# An antibody interface on a DUF6074 family protein

The site poses a problem of mixed chemistry: acidic and basic side chains crowd its helices, beside aliphatic patches and a proline-containing loop. A binder has to cover the nonpolar surface while accommodating charges of both signs. The target is a DUF6074 family protein from Methylobacteriaceae, possibly a single domain of it, and the binder is an antibody Fv. Every structure and outcome here is a prediction, and no binding was measured.

Target sequence: MAAILAFPLARRRGLIRKQGARLAEMPPREAEKHLAYLLRQQGEAMGRRGLDPAEIERQVAALETAVRCEIVRNLASYGGAA

Starting design: VH: EVQLQQSGAEIVRSGASVKLSCAASGFNFSGFYMHWVKQRPEQGLEWIGWIFPRLGVTAYAPKFQGKATMTADTSSNTAYLQLSRLTSEDTAVYFCNGLDYLDDDDFFDYWGQGTTLTVSS VL: DVLMTQTPLSLPVSLGDQASISCRSSQSLLSKNGKNYVEWYLQKPGQSPKLLIYKDSNRASGVPDRFSGSGSGTDFTLKISRVEAEDLGVYYCFQYLFYRPTFGGGTKLEIK

Structure prediction before any mutation:
């Protein structure tokens, strides 16, 4: 029986908040390239750790959703200050 | 061939709601932003918001927050714009616009034909 | 949000004239990479908008070379070297530097 070790949610939240804030201030064309790179890097890292491909897909999708929601949250936080 | 086919013209009573549609073909609908744009004759083009269809993530211009609701159905390759509590100021043509970021010297930009909404008293 | 101000609102021309349309933004549209994220659209009567120029000066596919865009920071210009009848309509500048884009108010190019 392998002990299930969940990574701390706070660590993932830190990545998400940092990336969401960065991407929200970039041109969307550049931001999308950076997001695609981030997602690929995270997926490859999970693959190197031996995670099941279906689980990797779910984890990458959840990360993408969280980052895109964080981008929107940063737009709302500034209230159209731009 | 990329096409965005919008639903037909609507005449709707003041105070009611309406749901407009934009059906995509010829590309992977789930992988890029669908924008909605309003055009009144006197005011030119106004950006309403975008939806990222695969994940349902949305962003709205402040003036359309609470007025517009964007959704998407990836199985039917269709985006929707719902407008609530209609007034005469909602009478306009509404466009859907697909955008994709290809490379530095190319730009994917396709528009639906527009849907005319008339709000009657 | 970024305010985009176009001038003139109406531009009467004769066919064959040179036309120039100005767009000014309320803040710099120059990205850190040195690119201006401004597009120009033409909307002919009864039609949806069509992309003419992206990233300030790049012509979209199929756009004639009589159209040229230029600009710097907050001031952007669309030029038409020799106006043809098919060029008549309303021109919009558009910024997409951030995830919340905005349109200019439009410039109607029309016959004198």
């Amino acid at each position: 029986m392998a002990a299930i070790l969940a990574f701390p949610l706070a660590r993932r939240r830190g990545l998400i908040r940092k990336q969401g804030a960065r991407l929200a201030e970039m041109p969307p064309r550049e931001a999308e390239k950076h997001l695609a790179y981030l997602l690929r890097q995270q997926g490859e890292a999970m693959g190197r750790r031996g995670l099941d491909p279906a689980e990797i897909e779910r984890q990458v999708a959840a990360l993408e959703t969280a980052v895109r929601c964080e981008i929107v949250r940063n737009l709302a936080s500034y209230g159209g200050a731009a | 061939e990329v096409q965005l086919q919008q639903s037909g013209a609507e005449i709707v009573r003041s105070g009611a709601s309406v749901k407009l549609s934009c059906a995509a073909s010829g590309f992977n609908f789930s992988g890029f932003y669908m924008h909605w744009v309003k055009q009144r004759p006197e005011q030119g083009l106004e950006w309403i918001g975008w939806i990222f269809p695969r994940l349902g993530v949305t962003a709205y211009a402040p003036k359309f927050q609470g007025k517009a609701t964007m959704t998407a159905d990836t199985s039917s390759n269709t985006a929707y714009l719902q407008l609530s509590r209609l007034t005469s100021e909602d009478t306009a043509v509404y466009f859907c616009n697909g955008l994709d970021y290809l490379d530095d010297d190319d730009f994917f930009d396709y528009w639906g034909q527009g849907t005319t909404l008339t709000v009657s008293s | 949000d970024v305010l985009m101000t176009q001038t003139p609102l109406s531009l009467p021309v004769s066919l064959g004239d040179q036309a120039s349309i100005s767009c000014r933004s309320s803040q710099s549209l120059l990205s850190k990479n040195g690119k201006n994220y401004v597009e120009w659209y033409l909307q002919k009567p009864g039609q949806s908008p069509k992309l003419l120029i992206y990233k300030d000066s790049n012509r979209a596919s199929g756009v004639p070379d009589r159209f040229s865009g230029s600009g710097s920071g907050t001031d952007f210009t669309l030029k038409i070297s020799r106006v043809e009848a098919e060029d008549l309509g309303v021109y919009y500048c558009f910024q997409y530097l951030f995830y919340r884009p905005t349109f200019g108010g439009g410039t109607k190019l029309e016959i004198k």

Numbering is sequential along each chain, not by an antibody scheme. Binder residues are labelled heavy or light, and unlabelled residues belong to the target. Each mutant is built on and compared with the working design, the best so far, which changes only where stated.

## The Arg68 face and the Pro27 loop

Heavy p.Tyr33Pro is expected to hurt. The CDR-H1 tyrosine lies against Glu32 and hydrogen-bonds to both it and Arg68. Proline has no polar side chain and restricts the backbone, either of which could matter, but the mutant cannot be placed reliably enough to tell.

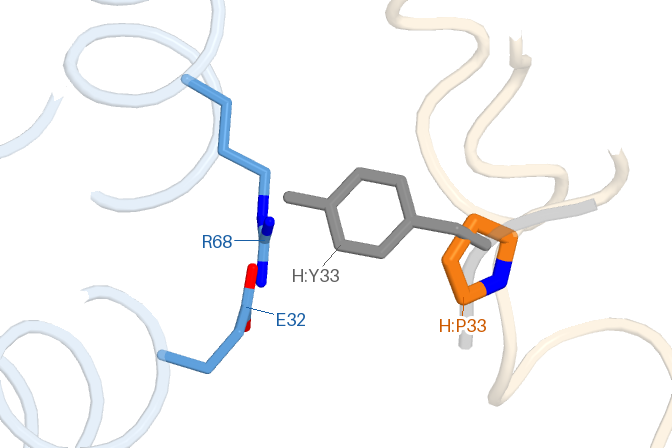
Heavy p.Tyr33Pro by target Glu32 and Arg68, with the old side chain gray, the new one orange and target residues blue. The close-ups each come from a single predicted structure, whose polar contacts are dashed; a bond that most other predictions lack is treated as absent in the text.

Heavy p.Phe52Ser + light p.Tyr37Asp ranks far worse. Heavy Phe52 covers Arg68, while light Tyr37 rests on Pro27 and hydrogen-bonds to Glu30. Both rings give way to small polar groups, and the aspartate could repel Glu30. The mutant's pose is uncertain, and neither mutation can be blamed alone.

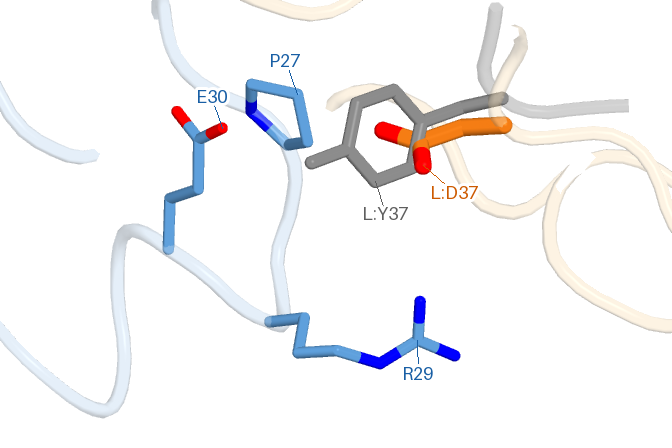
Light p.Tyr37Asp with target Pro27, Arg29 and Glu30.

## The pocket between Pro28 and Leu75

With light p.Tyr99Trp, the modelled interface improves greatly. The CDR-L3 tyrosine sits among Pro28, Ala31, Ile71 and Leu75 and hydrogen-bonds to Glu32. Tryptophan gives up that bond but keeps the nonpolar contacts, reaches Ala24 and hydrogen-bonds to the backbone at Leu23 and Met26. The larger ring probably fills the pocket better, outweighing the contacts lost from heavy Ala59 to Val72 and heavy Tyr101 to Pro28. This becomes the working design.

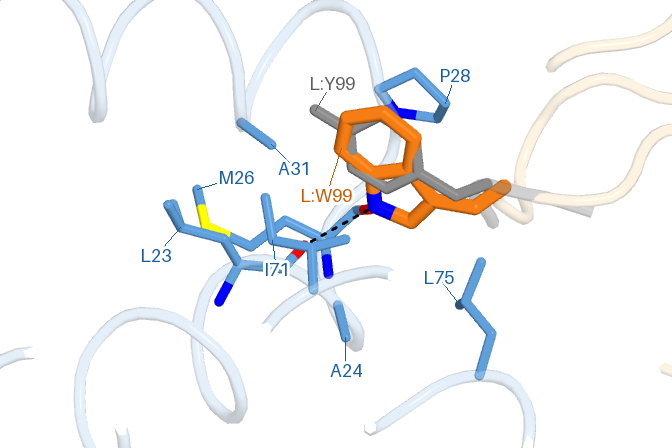
Light p.Tyr99Trp among target Leu23, Ala24, Met26, Pro28, Ala31, Ile71 and Leu75.

## The charged rim and the target's C terminus

Heavy p.Arg54Tyr + heavy p.Leu102Asp is computed to be strongly unfavorable. Heavy Arg54 forms a salt bridge with Glu64, despite lying near the like charge of Arg68, and heavy Leu102 only grazes Arg29. Neither replacement holds a steady contact. The lost salt bridge is a plausible cause, though the aspartate may also carry a cost.

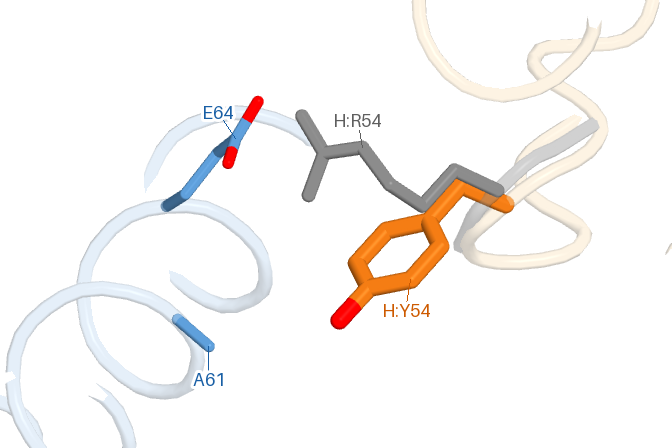
Heavy p.Arg54Tyr near target Ala61 and Glu64.

Heavy p.Asp103Phe leaves the ranking about where it is. The CDR-H3 aspartate hardly meets Arg29, and the phenylalanine finds no lasting partner, so the position seems peripheral. Elsewhere, light Lys35 comes near the like charge of Lys33.

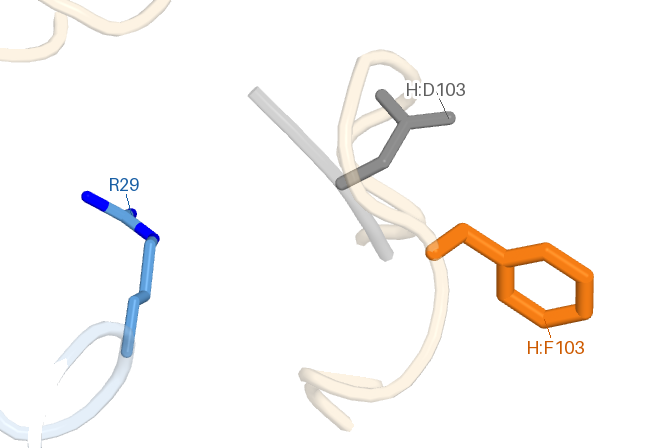
Heavy p.Asp103Phe with target Arg29.

Heavy p.Phe52Met + light p.Ser31Leu is expected to bind about as well as the working design. Methionine takes over the contact with Arg68, and leucine lies against Pro27, Arg29 and Glu30, where serine made only glancing contact. Heavy Ala59 and heavy Tyr101 regain Val72 and Pro28, but heavy Leu55 leaves Thr65, light Tyr96 leaves Pro28, and light Asn33 loses its hydrogen bond to Glu30. Gains and losses may cancel.

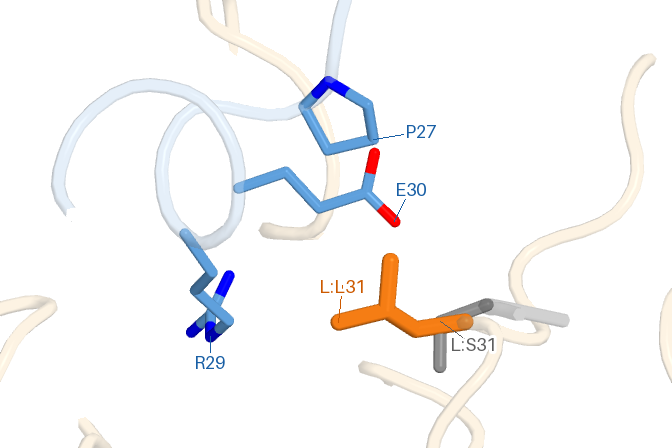
Light p.Ser31Leu by target Pro27, Arg29 and Glu30, with the old binder laid onto the new pose.

Light p.Gln27Glu is computed to be neutral. The glutamine has no stable target contact and the glutamate merely brushes Tyr78, so the added charge apparently has little to act on.

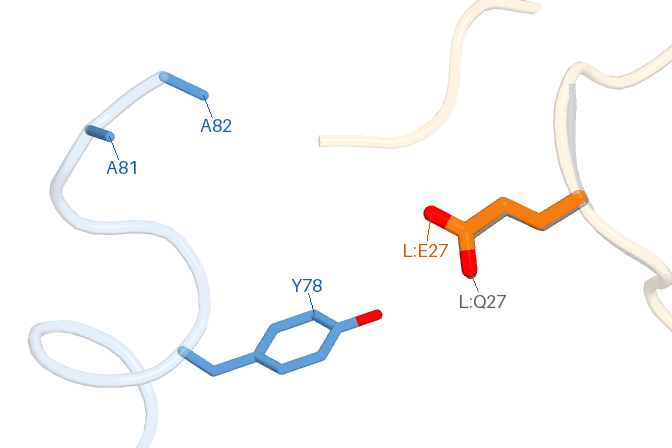
Light p.Gln27Glu near target Tyr78, Ala81 and Ala82.

For heavy p.Leu102Trp + light p.Asn33Lys, the modelled interface neither improves nor deteriorates. The tryptophan trades a marginal contact with Arg29 for one with Ala36. The lysine lies against Glu30, replacing the asparagine's hydrogen bond without forming a salt bridge. Heavy Tyr101 gains Glu32 and light Ser31 settles on Pro27, yet these added contacts bring no net benefit.

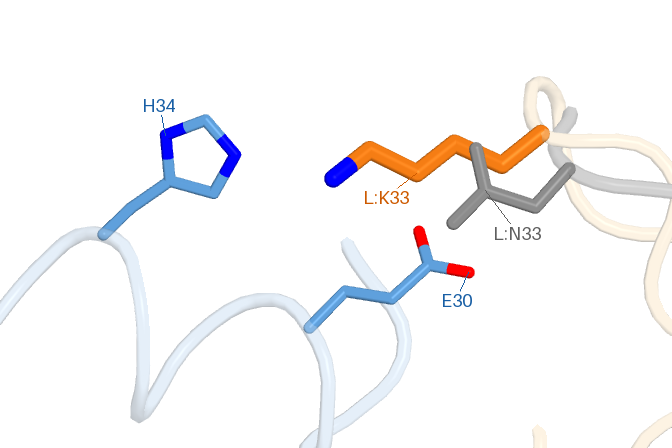
Light p.Asn33Lys with target Glu30 and His34.

## CDR-L3 and the surface from Pro27 to Glu30

Light p.Trp99Gly is expected to be a much weaker binder. Glycine retains only a faint touch on Leu75, giving up the backbone hydrogen bonds and the rest of the pocket, while heavy Ala59 returns to Val72. The order of tryptophan, tyrosine and glycine suggests that this pocket rewards aromatic bulk.

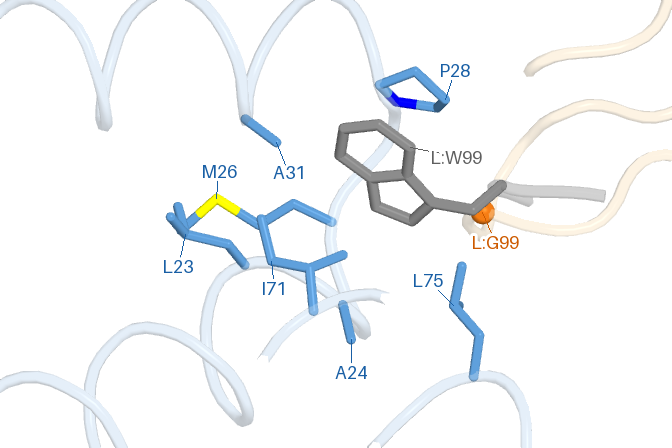
Light p.Trp99Gly among target Leu23, Ala24, Met26, Pro28, Ala31, Ile71 and Leu75.

Light p.Asn33Lys + light p.Leu97Tyr is expected to help. Lysine again exchanges the hydrogen bond to Glu30 for side-chain packing, and tyrosine succeeds leucine against Pro27. Aromatic rings often stack well on proline, and the lysine's earlier pairing was neutral, which makes the tyrosine an attractive explanation. Neither is tested alone, however, and both enter the working design.

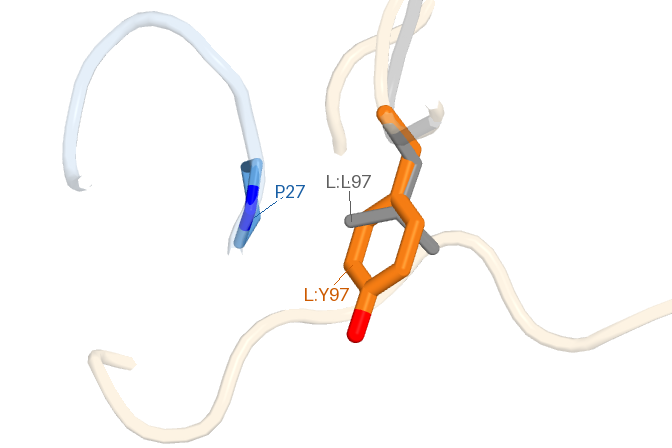
Light p.Leu97Tyr with target Pro27.

Heavy p.Tyr101Asp + light p.Tyr96Thr ranks about level with the working design. The aspartate keeps the tyrosine's contact with Arg29 and adds a salt bridge. The threonine hydrogen-bonds to the same arginine, whereas light Tyr96 rested on Pro28. The new polar bonds may only repay the cost of shedding water and losing ring surface.

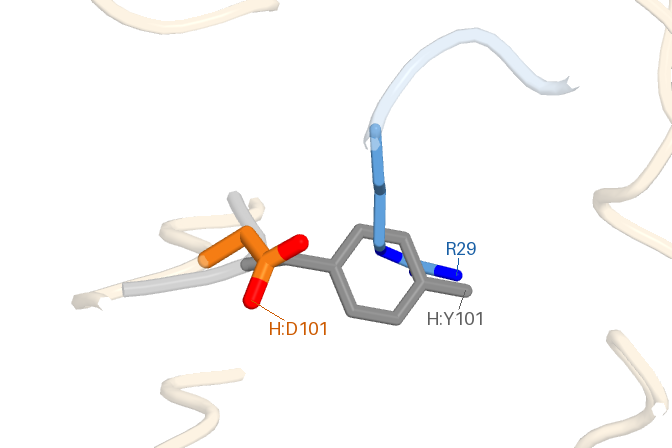
Heavy p.Tyr101Asp with target Arg29.

The modelled interface deteriorates with light p.Ser31Gly + light p.Tyr37Ala. Both original CDR-L1 residues hydrogen-bond to Glu30, and the tyrosine also lies across Pro27, Arg29 and Glu30. Neither small replacement keeps a steady contact, and light Lys33, light Tyr96 and heavy Leu55 lose Glu30, Pro28 and Thr65, respectively. A new salt bridge from light Lys32 to Glu30 apparently cannot compensate, even with heavy Ala59 back on Val72 and heavy Tyr101 on Pro28.

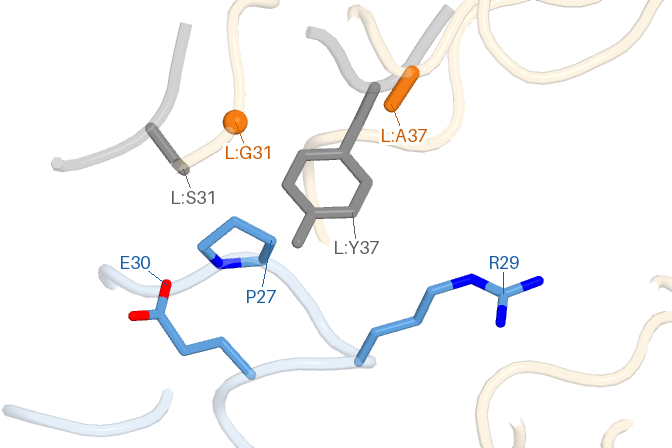
Light p.Ser31Gly + light p.Tyr37Ala with target Pro27, Arg29 and Glu30.

Heavy p.Tyr101Ala is expected neither to help nor to hurt. Alanine still touches Arg29, while heavy Phe107 moves against that arginine and heavy Leu102 against Glu32. Neighbors in CDR-H3 seem able to cover for the missing ring.

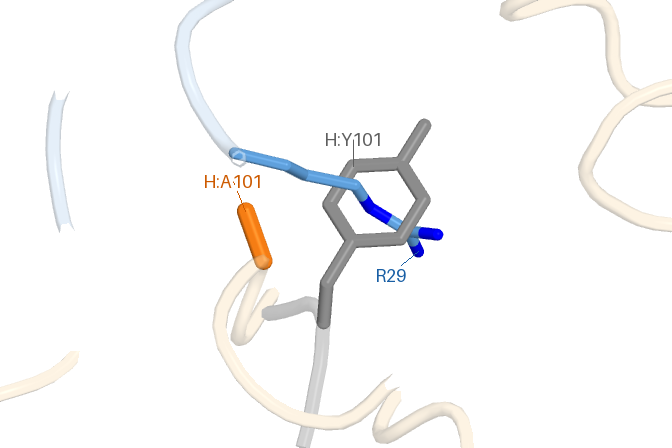
Heavy p.Tyr101Ala with target Arg29.

## Glu32 and the helix from Glu64 to Leu75

Heavy p.Tyr33Arg is computed to make little difference. Arginine keeps the packing against Glu32 and replaces the tyrosine's hydrogen bonds with a salt bridge to it, but brings positive charge close to Arg68. Attraction and repulsion may offset each other. Unlike proline, both tolerated residues are long enough to offer Glu32 a polar group.

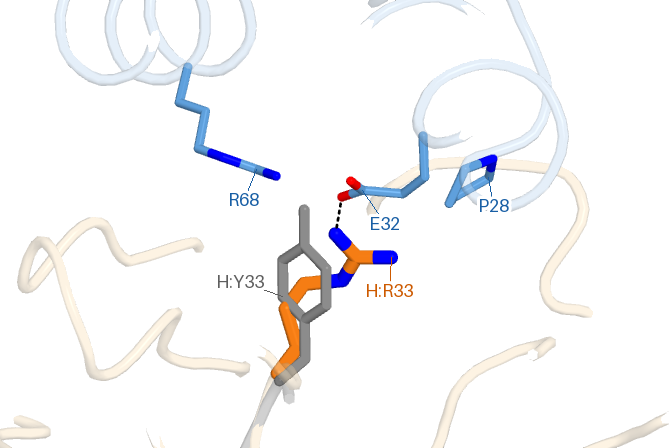
Heavy p.Tyr33Arg with target Pro28, Glu32 and Arg68.

Heavy p.Thr58Phe + light p.Arg100Leu ranks much the same as the working design. The threonine skims Val72, whereas phenylalanine reaches Ala81. Leucine lies against Leu75 in place of the arginine's hydrogen bond to its backbone. Nonpolar contact may be making up for the lost bond.

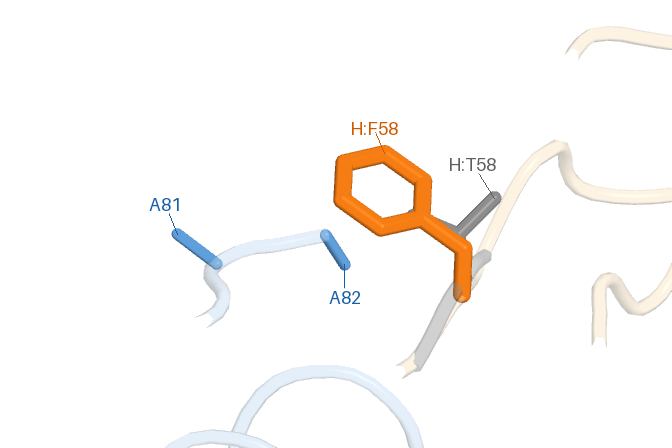
Heavy p.Thr58Phe near target Ala81 and Ala82.

Heavy p.Leu55Asn + light p.Tyr96Thr is computed to be favorable. Asparagine keeps the leucine's contact with Thr65 but not with Glu64, and threonine retains only a trace of the tyrosine's contact with Pro28. Meanwhile, heavy Tyr101 gains Pro28, heavy Leu102 gains Glu32 and heavy Phe107 gains Arg29. The mutated residues' own contacts do not explain the gain, which may come from CDR-H3 seating more closely. Neither mutation is isolated, and both are carried forward.

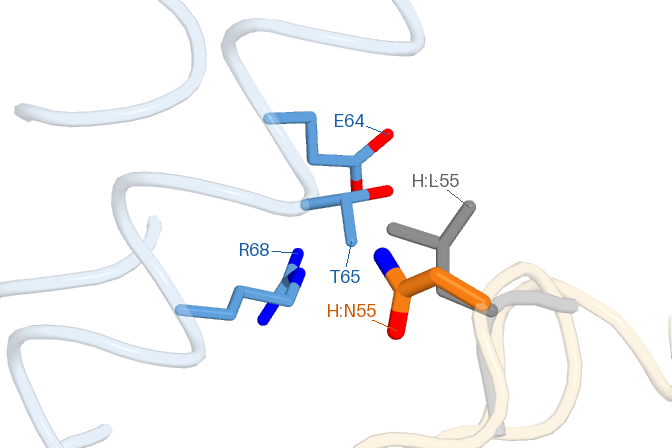
Heavy p.Leu55Asn with target Glu64, Thr65 and Arg68.

## The complete interface

The best design overall carries heavy p.Leu55Asn + light p.Asn33Lys + light p.Tyr96Thr + light p.Leu97Tyr + light p.Tyr99Trp. It ranks far better than the start, and its interface is predicted with confidence.

Final design: VH: EVQLQQSGAEIVRSGASVKLSCAASGFNFSGFYMHWVKQRPEQGLEWIGWIFPRNGVTAYAPKFQGKATMTADTSSNTAYLQLSRLTSEDTAVYFCNGLDYLDDDDFFDYWGQGTTLTVSS VL: DVLMTQTPLSLPVSLGDQASISCRSSQSLLSKKGKNYVEWYLQKPGQSPKLLIYKDSNRASGVPDRFSGSGSGTDFTLKISRVEAEDLGVYYCFQTYFWRPTFGGGTKLEIK

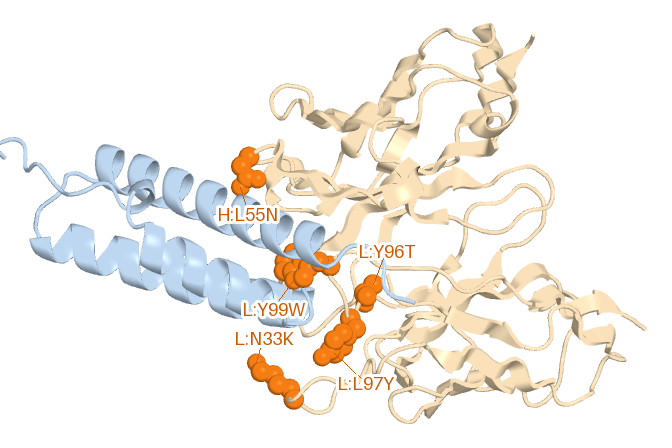
The whole final complex, with the target pale blue, the binder pale orange and side chains that differ from the start as orange spheres.

The predictions most clearly favor tryptophan at light 99, filling the pocket lined by Ala24, Pro28, Ala31, Ile71 and Leu75 and bonding to the target backbone. On evidence from paired mutations, they also favor tyrosines at light 37 and light 97 over Pro27, a positive charge at heavy 54 facing Glu64, and a sizeable nonpolar residue at heavy 52 over Arg68. Lysine at light 33, threonine at light 96 and asparagine at heavy 55 belong to favorable pairs, with their individual worth unresolved. Heavy 33 suits a long hydrogen-bond donor facing Glu32, while heavy 101, heavy 103 and light 27 tolerate the changes tried.

The predictions argue against emptying the pocket, placing proline at heavy 33, or trimming the CDR-L1 side chains that meet Pro27 and Glu30. They give little reason to add salt bridges for their own sake, since no mutant that gains one ranks better.